The surface this antibody covers is mostly helical. One stretch is rich in lysine and arginine, while another offers glutamates alongside isoleucines and a histidine. It belongs to a DUF465 domain-containing protein, and the binder is an antibody Fv, a paired heavy and light variable domain.

Target sequence: MNDYINRYQRQYKNALKTYEKLEKVKAEIDFKLKSNPVCSHLHKDLRTVNLDIKITLNEIEHIESHIHQHES

Starting design: VH: QVQLVQSGAEVKKPGSSVKVSCKASGGTSSYYVFHWVRQAPGQGLEWMGIIRVTTGFTYYNQRFKGRVTITADESTSTAYMELSSLRSEDTAVYYCARIDPDINSISALGVWGQGTLVTVSS VL: DIVMTQTPLSLSVTPGQPASISCRSSDSLVDSDGDDFLHWYLQKPGQSPQLLIYEASNRVSGVPDRFSGSGSGTDFTLKISRVEAEDVGVYYCMQTVVLLTTFGQGTKLEIK

Computed backbone of the complex, before any changes:
């Protein structure tokens, strides 16, 4: 395996770590919203973390596409 | 608790194909993968490939030179590994594995199936 | 491929004595956060592999505290402070810093 493929595979693992951190933050916000369902700053935080999750998932899929191109 | 249950042992002729199944029970997440690992008699562990169930993304060990195909059915939580053009050296126990949601690691394989013996003989 | 080299490949240990297994990688297993993507498994005779230590030093719940992992980067060690009969089997290190996952050759532990 050449260094180019190793670099993408490491980026993939980094993106997965970011995704997992964001999901934990989301879970904390969701938990707090159970007792404060109309809190405007929690809803703003939730929108922010959901956007970041979407961006990270798109990055993961982009990296997966690159890995496939070099595998075949 | 996640459990992985694999299909039963198989005896195959050289040149044929085998398809081993692995059914997961328990919780899932957005990032949901199966790994396949094999072990020839008296030998070490050899990683074969991975599938991300939600997108169908796969990555294979080049040692198998396109003979391995990993698929999954998200609706049944079942992964499949097919190995084609079987040779006698493909005789091995085939394992599926995945992360354990109860440990704090995105990649350590904490849950393993019971293994499926595939014997290739003429 | 990241090559994982275990030493020794075989150990024969008197019960109650310590054991030490080394695992060396051909490339760094540490990520940008300082986490080492190196894991230790025990495969007891006739069983599937079981995870003992994840990310170099974290013991899985239920694994006895006589097992400990250490090291970083490319050089890792699994230690058993007092070997017991139930510890017999083959120990593997495994790296997951890249998608192409690789294992060490295995270290067979026997009681003498």
């Amino acid at each position: 395996m050449n260094d180019y493929i190793n670099r993408y595979q490491r980026q993939y693992k980094n993106a997965l770590k970011t995704y997992e951190k964001l999901e934990k933050v989301k879970a904390e916000i969701d938990f707090k919203l159970k007792s404060n369902p109309v809190c405007s700053h929690l809803h703003k935080d939730l929108r922010t973390v959901n956007l970041d999750i979407k961006i990270t998932l798109n990055e993961i899929e982009h990296i997966e596409s690159h890995i496939h191109q070099h595998e075949s | 608790q996640v459990q992985l249950v694999q299909s039963g042992a198989e005896v195959k002729k050289p040149g044929s194909s085998v398809k081993v199944s692995c059914k997961a029970s328990g919780g899932t997440s957005s990032y949901y993968v199966f790994h396949w690992v094999r072990q020839a008699p008296g030998q070490g562990l050899e990683w074969m490939g991975i599938i991300r169930v939600t997108t169908g993304f796969t990555y294979y060990n080049q040692r198998f030179k396109g003979r391995v195909t990993i698929t999954a059915d998200e609706s049944t939580s079942t992964a499949y590994m097919e190995l084609s053009s079987l040779r006698s050296e493909d005789t091995a126990v085939y394992y599926c594995a995945r992360i354990d949601p109860d440990i704090n690691s995105i990649s350590a394989l904490g849950v393993w199936g019971q293994g499926t013996l595939v014997t290739v003989s003429s | 491929d990241i090559v994982m080299t275990q030493t020794p490949l075989s150990l024969s240990v008197t019960p109650g004595q310590p054991a030490s297994i080394s695992c060396r990688s051909s490339d760094s297993l540490v990520d940008s956060d300082g986490d080492d993507f190196l894991h230790w498994y025990l495969q007891k005779p006739g069983q599937s592999p079981q995870l003992l230590i994840y990310e170099a030093s974290n013991r899985v719940s239920g694994v006895p505290d006589r097992f400990s992992g250490s090291g970083s980067g490319t050089d890792f060690t699994l230690k058993i402070s007092r070997v017991e009969a139930e510890d017999v089997g083959v120990y593997y290190c495994m790296q997951t810093v890249v998608l192409l996952t690789t294992f060490g050759q295995g270290t067979k532990l026997e009681i003498k």

Every effect described here is computed from the interface of a predicted structure, and none is measured. Numbering runs sequentially along each chain rather than by an antibody scheme. Binder residues are marked heavy or light, and residues with neither label belong to the target.

In the starting model, the heavy chain's CDR-H2 loop lies against target Glu64, Ile67 and His68, while CDR-H3 spans Leu16 to Lys24. On the light chain, CDR-L1 presents aspartates to target Arg10, Lys17 and Lys21, and CDR-L3 gathers around Gln9.

## Design 1: heavy F57K

Q: What happens when heavy Phe57, in CDR-H2, becomes lysine?

A: F57K is predicted to bind worse than the starting design and is dropped. The phenylalanine rests against target Glu64, Ile67 and His68. Lysine might seem a natural partner for Glu64, but the mutant cannot be placed on the target with confidence. A plausible reading is that this patch needs a broad nonpolar face.

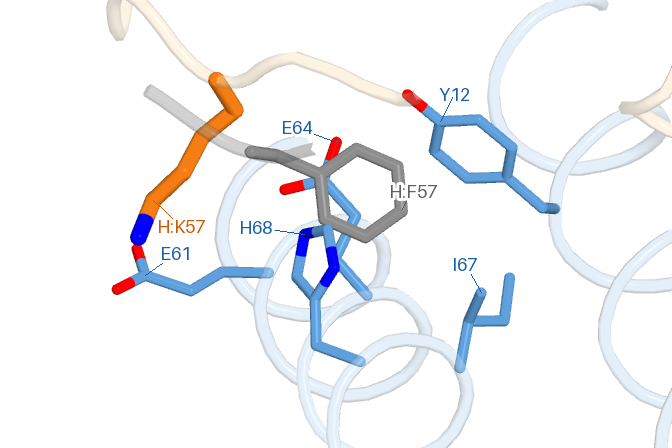
Heavy F57K near target Glu64, Ile67 and His68, with the old side chain gray, the new one orange and target residues blue. Each close-up shows one of several predicted models, with close polar atoms joined by dashes; some don't hold up in repeat predictions, and the text doesn't count them.

## Design 2: light V98S

Q: How does serine fare in place of light Val98, in CDR-L3?

A: V98S is expected to hurt, so the starting design stands. Valine lies against target Gln9, whereas the serine version has no reliable binding geometry. Serine is smaller, polar and unbranched, and may offer too little surface to seat the loop.

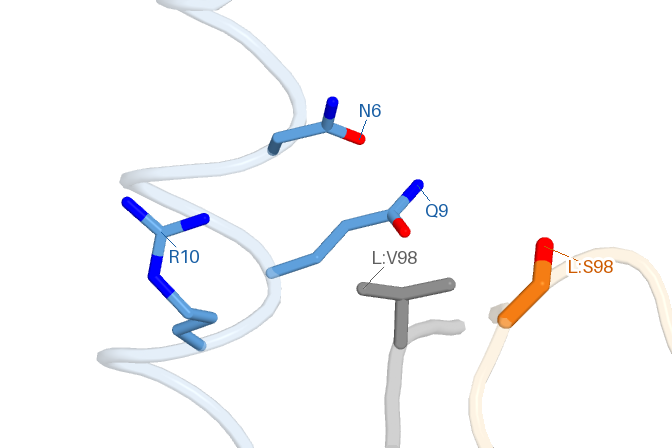
Light V98S beside target Asn6, Gln9 and Arg10.

## Design 3: light F37Q

Q: What if light Phe37, in CDR-L1, becomes glutamine?

A: F37Q is predicted to bind far more tightly, giving a new best design so far. The ring presses on target Lys17, which glutamine only grazes. Hydrogen bonds appear elsewhere, from heavy Ser107 to Lys13 and from light Ser32 to Asn14. A slimmer, polar side chain may let the surrounding loops settle onto this charged surface.

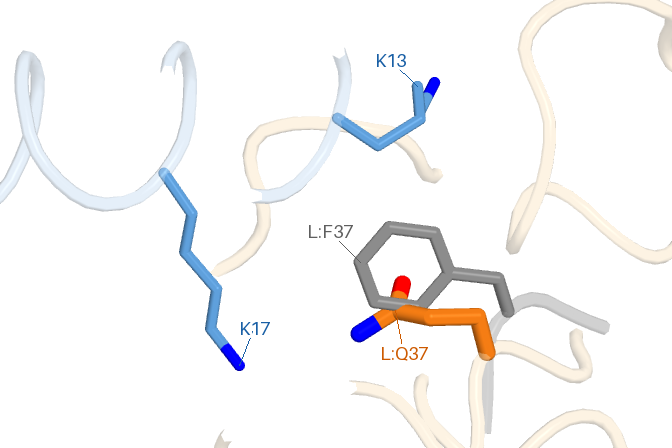
Light F37Q with target Lys13 and Lys17.

## Design 4: light V97W

Q: What does tryptophan do in place of light Val97, in CDR-L3?

A: Against the best design so far, V97W is predicted to bind far worse, and valine stays. Valine sits against target Arg10, but with tryptophan no dependable complex emerges. The large indole ring probably does not fit the space.

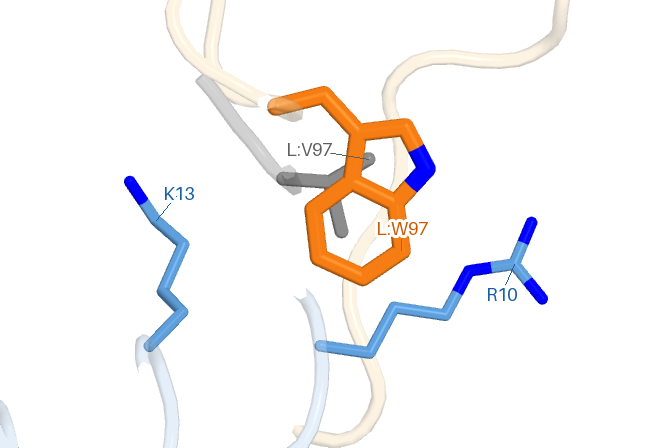
Light V97W near target Arg10 and Lys13.

## Design 5: heavy I106F

Q: How does phenylalanine compare with heavy Ile106, in CDR-H3?

A: I106F is expected to help and joins light F37Q in the best design so far. Isoleucine covers target Leu16, Lys17 and Glu20. Phenylalanine gives up Leu16 but extends to Lys21 and Lys24, plausibly using the lysines' hydrocarbon stems as a nonpolar surface. Elsewhere, heavy Arg52 gains packing with Ile60, heavy Thr55 with Glu61 and heavy Ile99 with Glu20, while heavy Ser107 loses its hydrogen bond to Lys13.

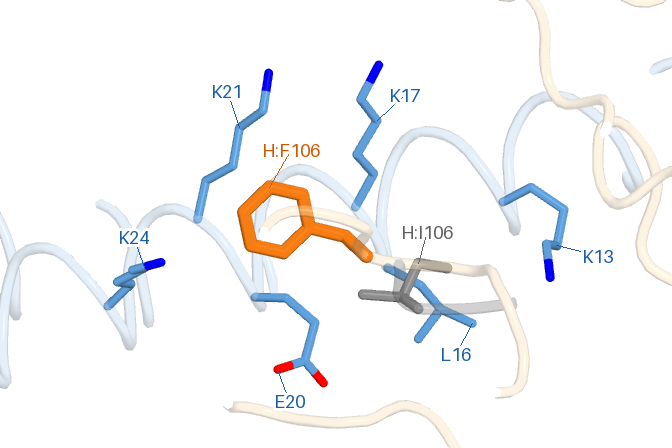
Heavy I106F among target Leu16, Lys17, Glu20, Lys21 and Lys24.

## Design 6: heavy R52Q

Q: What follows from changing heavy Arg52, in CDR-H2, to glutamine?

A: R52Q is predicted to bind far more weakly and is discarded. Arginine forms a salt bridge with target Glu64 and leans on Ile60. The shorter, neutral glutamine makes no lasting contact, and heavy Tyr59 also loses its packing against Gln9. Both charge and reach likely matter here.

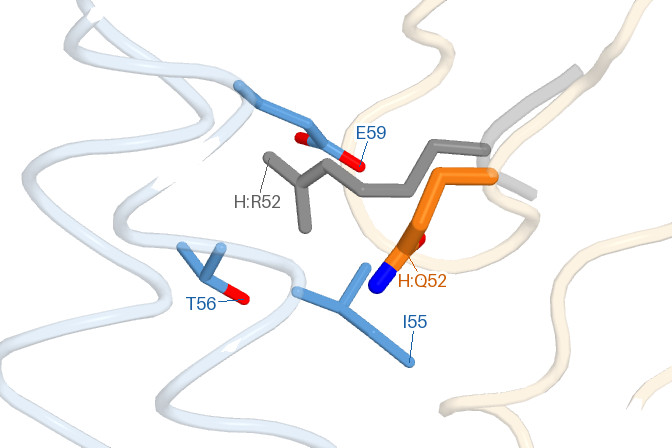
Heavy R52Q, with the old binder laid onto the new pose and target Ile55, Thr56 and Glu59 drawn.

## Design 7: heavy I103D

Q: What if heavy Ile103, in CDR-H3, becomes aspartate?

A: I103D is predicted to bind better, so the best design so far now carries heavy I103D/I106F and light F37Q. Isoleucine has no consistent target partner, while aspartate hydrogen-bonds to Lys24. That is a backbone bond, so the side chain may act indirectly, through loop shape or general attraction to nearby lysines. Light Asp33 also trades its Lys21 salt bridge for a hydrogen bond to Asn14 and packing against Lys17.

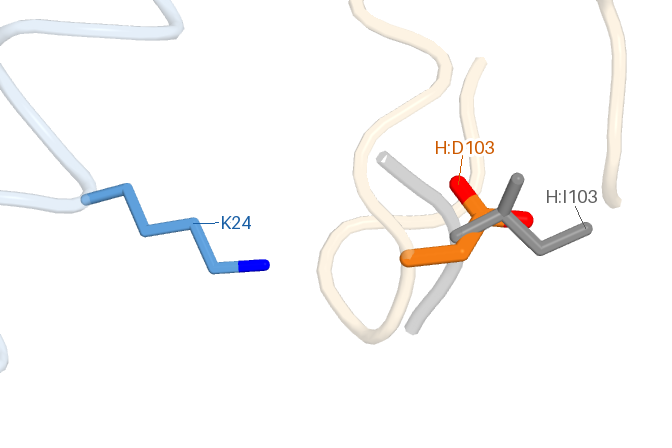
Heavy I103D beside target Lys24.

## Design 8: heavy Y31F

Q: What happens when heavy Tyr31, in CDR-H1, becomes phenylalanine?

A: Y31F is predicted to bind about as well, and tyrosine stays. Without its hydroxyl, the ring still meets target Glu20 but leaves Tyr19. Hydrogen bonds from heavy Thr55 to Glu64 and light Asp33 to Asn14 also disappear, at no evident cost.

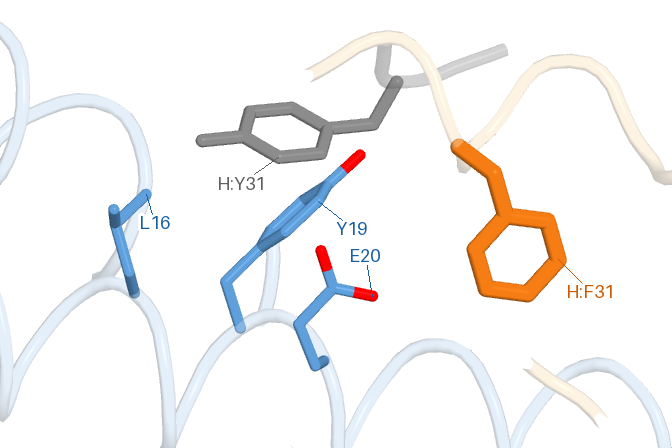
Heavy Y31F near target Leu16, Tyr19 and Glu20.

## Design 9: heavy Y31S

Q: And if heavy Tyr31 becomes serine?

A: Y31S is expected to make little difference and is not kept. Serine replaces the ring's packing against target Tyr19 and Glu20 with a hydrogen bond to Glu20, and heavy Ser30 now touches Glu23. These gains may offset the lost ring.

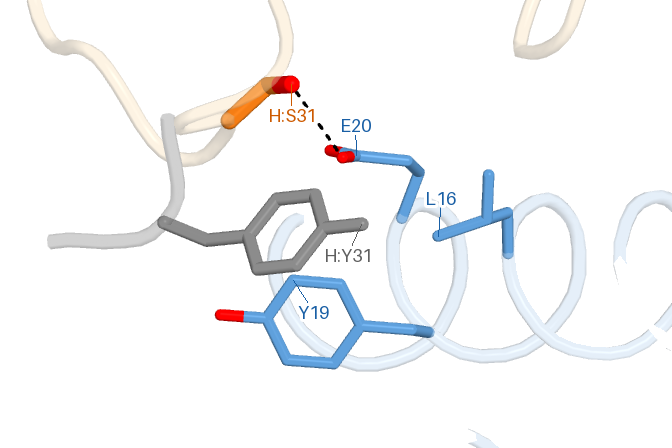
Heavy Y31S with target Leu16, Tyr19 and Glu20.

## Design 10: heavy F106L

Q: How does leucine fare in place of heavy Phe106?

A: F106L leaves predicted binding about level, so phenylalanine remains. Leucine covers the same target residues, Lys17, Glu20, Lys21 and Lys24, suggesting that shape and reach count for more than aromaticity. Lys24 gains a backbone hydrogen bond with heavy Pro101 and loses its bond with heavy Asn104. Light Asp33 regains its Lys21 salt bridge at the expense of its Asn14 bond and Lys17 packing.

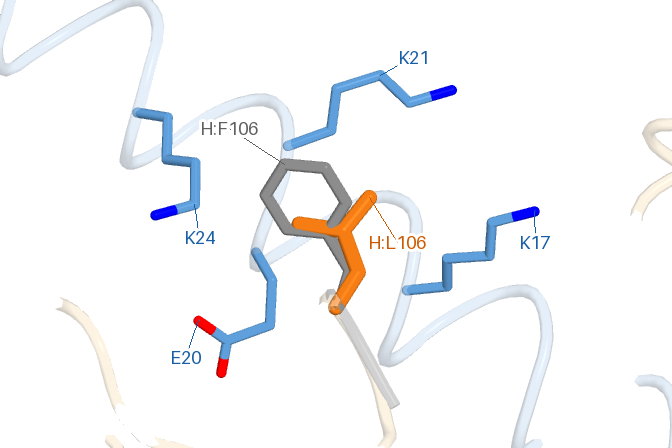
Heavy F106L among target Lys17, Glu20, Lys21 and Lys24.

## Design 11: light V98I

Q: What does isoleucine do in place of light Val98?

A: V98I is expected neither to help nor to hurt, and is set aside. Both side chains nestle against target Gln9 and Arg10, so the extra carbon finds no new partner. Light Asp33 loses its hydrogen bond to Asn14.

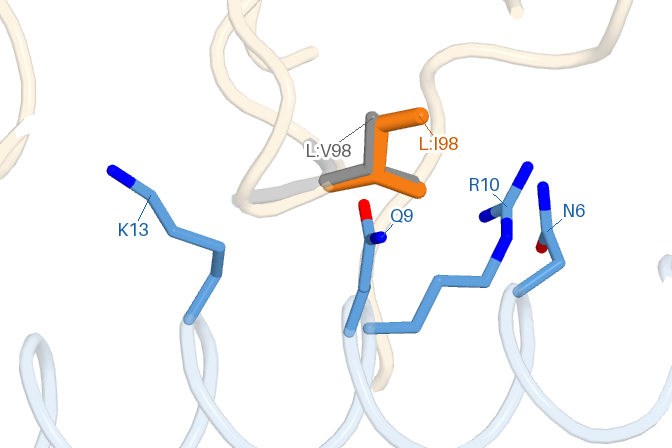
Light V98I near target Asn6, Gln9, Arg10 and Lys13.

## Design 12: light V98T

Q: What about threonine in place of light Val98?

A: V98T is predicted to bind much as before, and valine stays. Threonine only brushes target Asn6, Gln9, Arg10 and Lys13, and the backbone hydrogen bond between light Val30 and Arg10 goes. Valine, isoleucine and threonine all branch at the beta carbon, unlike serine. That shape may be what matters, although serine is tested only in the starting design.

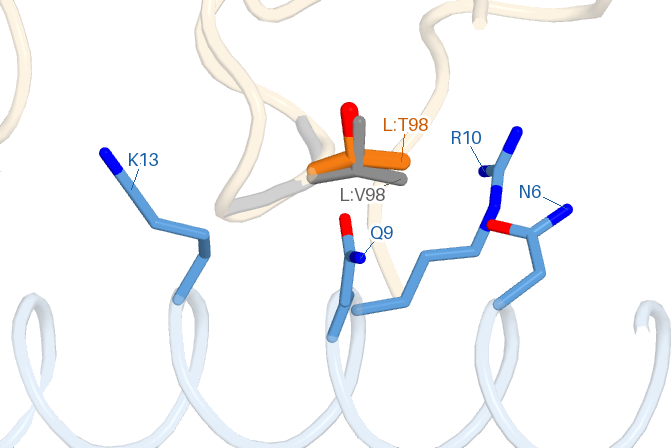
Light V98T beside target Asn6, Gln9, Arg10 and Lys13.

## Design 13: heavy I99L

Q: What if heavy Ile99, in CDR-H3, becomes leucine?

A: Predicted binding hardly changes with I99L, which is not carried forward. Either isomer rests against target Glu20, so the branch position seems unimportant here. Hydrogen bonds from light Val30 to Arg10 and light Asp33 to Asn14 drop out.

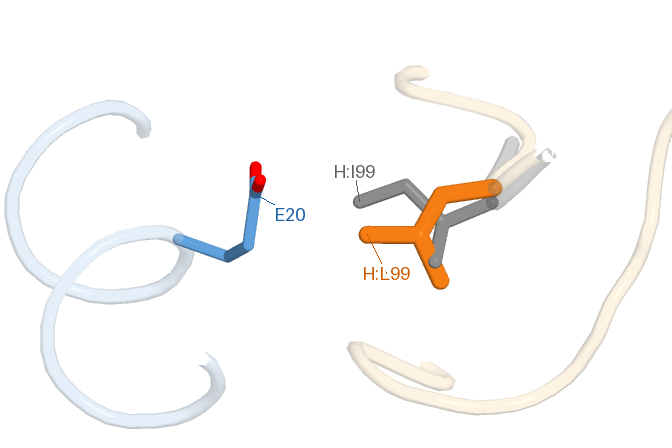
Heavy I99L with target Glu20.

## Design 14: heavy N104D

Q: How does aspartate compare with heavy Asn104, in CDR-H3?

A: N104D is expected to be roughly neutral, so asparagine remains. The hydrogen bond to target Lys24 becomes a salt bridge, while light Asp33 loses its bond to Asn14. The cost of pulling water away from the new charge may cancel the added attraction.

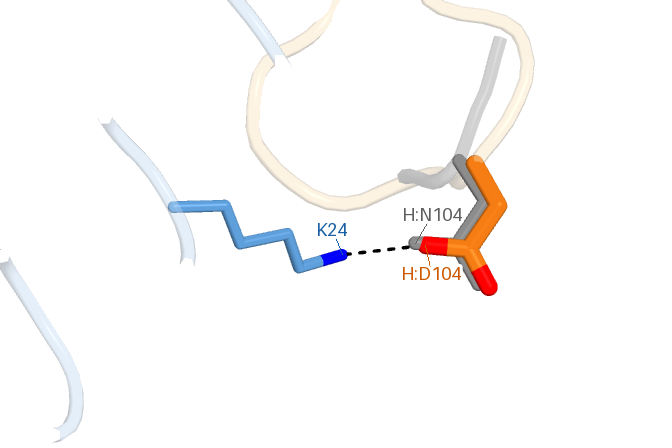
Heavy N104D beside target Lys24.

## Design 15: heavy Y59W

Q: What happens when heavy Tyr59, in CDR-H2, becomes tryptophan?

A: Y59W is predicted to bind about equally well and is not adopted. Tyrosine hydrogen-bonds to target Gln9 and lies against Gln9, Ile67 and Glu71. Tryptophan keeps the Gln9 packing and hydrogen-bonds to Glu71 instead, apparently a fair exchange. Light Val30 loses its backbone bond to Arg10, and light Val98 its packing against Gln9.

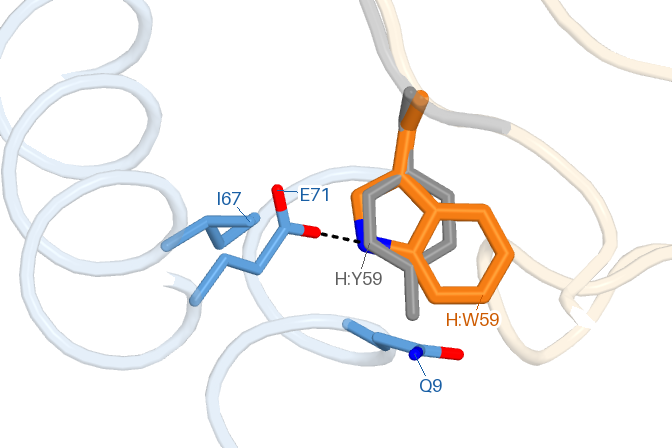
Heavy Y59W near target Gln9, Ile67 and Glu71.

## Design 16: heavy Y59R

Q: And if heavy Tyr59 becomes arginine?

A: Y59R is predicted to bind more weakly, so tyrosine stays. Arginine retains only target Ile67, and heavy Phe57 slips off His68. New salt bridges link light Glu55 to Lys17 and light Asp33 to Lys21, though that aspartate loses its Asn14 bond and Lys17 packing. Given the tryptophan result, this position seems to favor an aromatic ring that reaches Gln9.

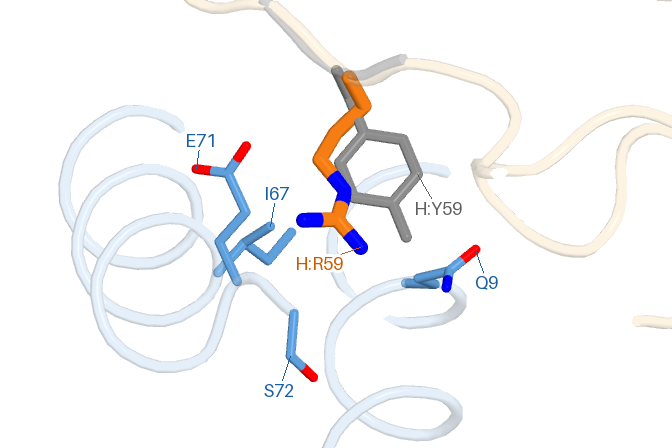
Heavy Y59R with target Gln9, Ile67, Glu71 and Ser72.

## Design 17: light S32D

Q: What does aspartate do in place of light Ser32, in CDR-L1?

A: S32D is expected to leave binding about the same and is not kept. A hydrogen bond to target Asn14 gives way to a salt bridge with Arg10. However, Arg10 loses its salt bridge with light Asp27, backbone bond with light Ser28 and packing with light Val97. The new aspartate appears to compete for an already occupied partner.

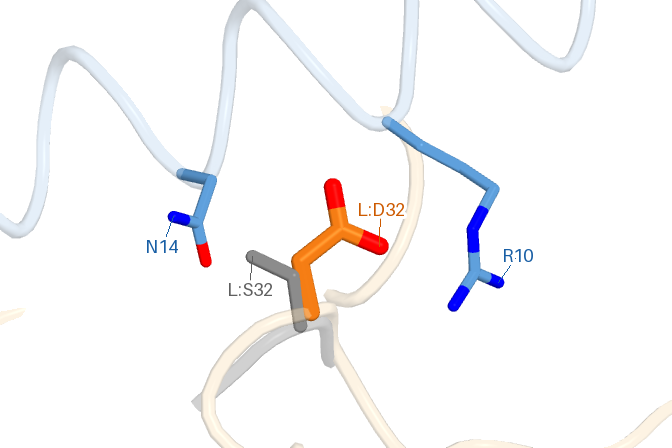
Light S32D near target Arg10 and Asn14.

## Design 18: heavy N104H

Q: How does histidine fare in place of heavy Asn104?

A: N104H is predicted to bind about as tightly, and asparagine stays. Histidine makes only glancing contact with target Lys24, where asparagine forms a hydrogen bond. Since aspartate also makes little difference, this side chain probably contributes little.

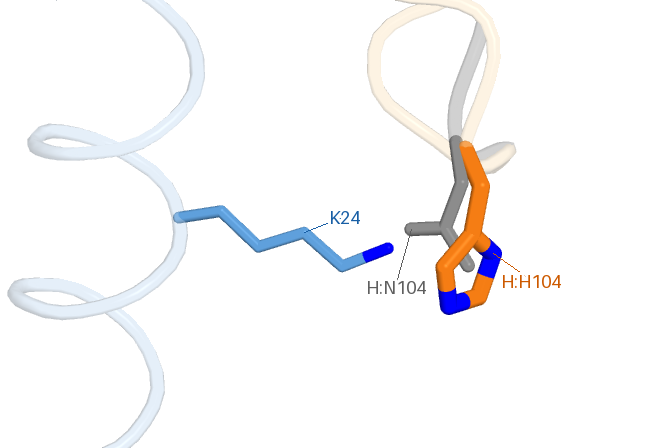
Heavy N104H beside target Lys24.

## What the target favors

The best design overall is design 7, which combines heavy I103D/I106F with light F37Q and is predicted to bind far better than the start.

Final design: VH: QVQLVQSGAEVKKPGSSVKVSCKASGGTSSYYVFHWVRQAPGQGLEWMGIIRVTTGFTYYNQRFKGRVTITADESTSTAYMELSSLRSEDTAVYYCARIDPDDNSFSALGVWGQGTLVTVSS VL: DIVMTQTPLSLSVTPGQPASISCRSSDSLVDSDGDDQLHWYLQKPGQSPQLLIYEASNRVSGVPDRFSGSGSGTDFTLKISRVEAEDVGVYYCMQTVVLLTTFGQGTKLEIK

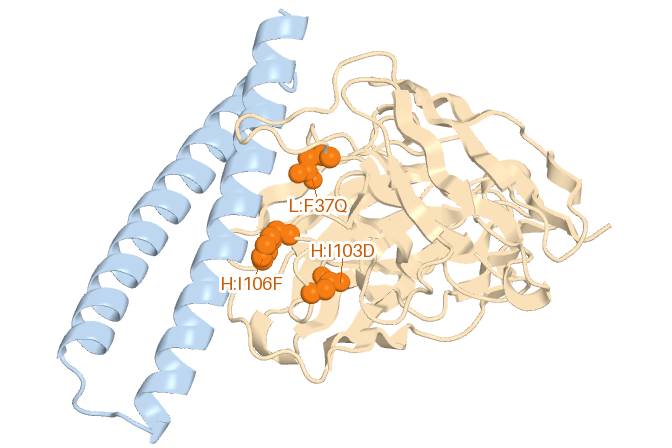
The whole final complex, with the target pale blue, the binder pale orange and the side chains that differ from the start as orange spheres.

In CDR-H2, the predictions favor a long, positive side chain at heavy 52 for target Glu64, with aromatic rings at heavy 57 and 59 against Ile67, His68 and Gln9. In CDR-H3, they favor phenylalanine or leucine at heavy 106, lying along Lys17 to Lys24, and aspartate over isoleucine at heavy 103. On the light chain, they favor glutamine over phenylalanine at 37, near the CDR-L1 aspartates that pair with Lys17, along with a compact valine at 97 and a beta-branched residue at 98. Heavy 31, 99 and 104 tolerate the alternatives tried.

The predictions argue against swapping the CDR-H2 rings for positive side chains, replacing heavy Arg52 with a shorter neutral one, crowding light 97 or trimming light 98 to serine. They also show no clear gain from a new salt bridge to target Arg10 or Lys24 when those residues already have partners.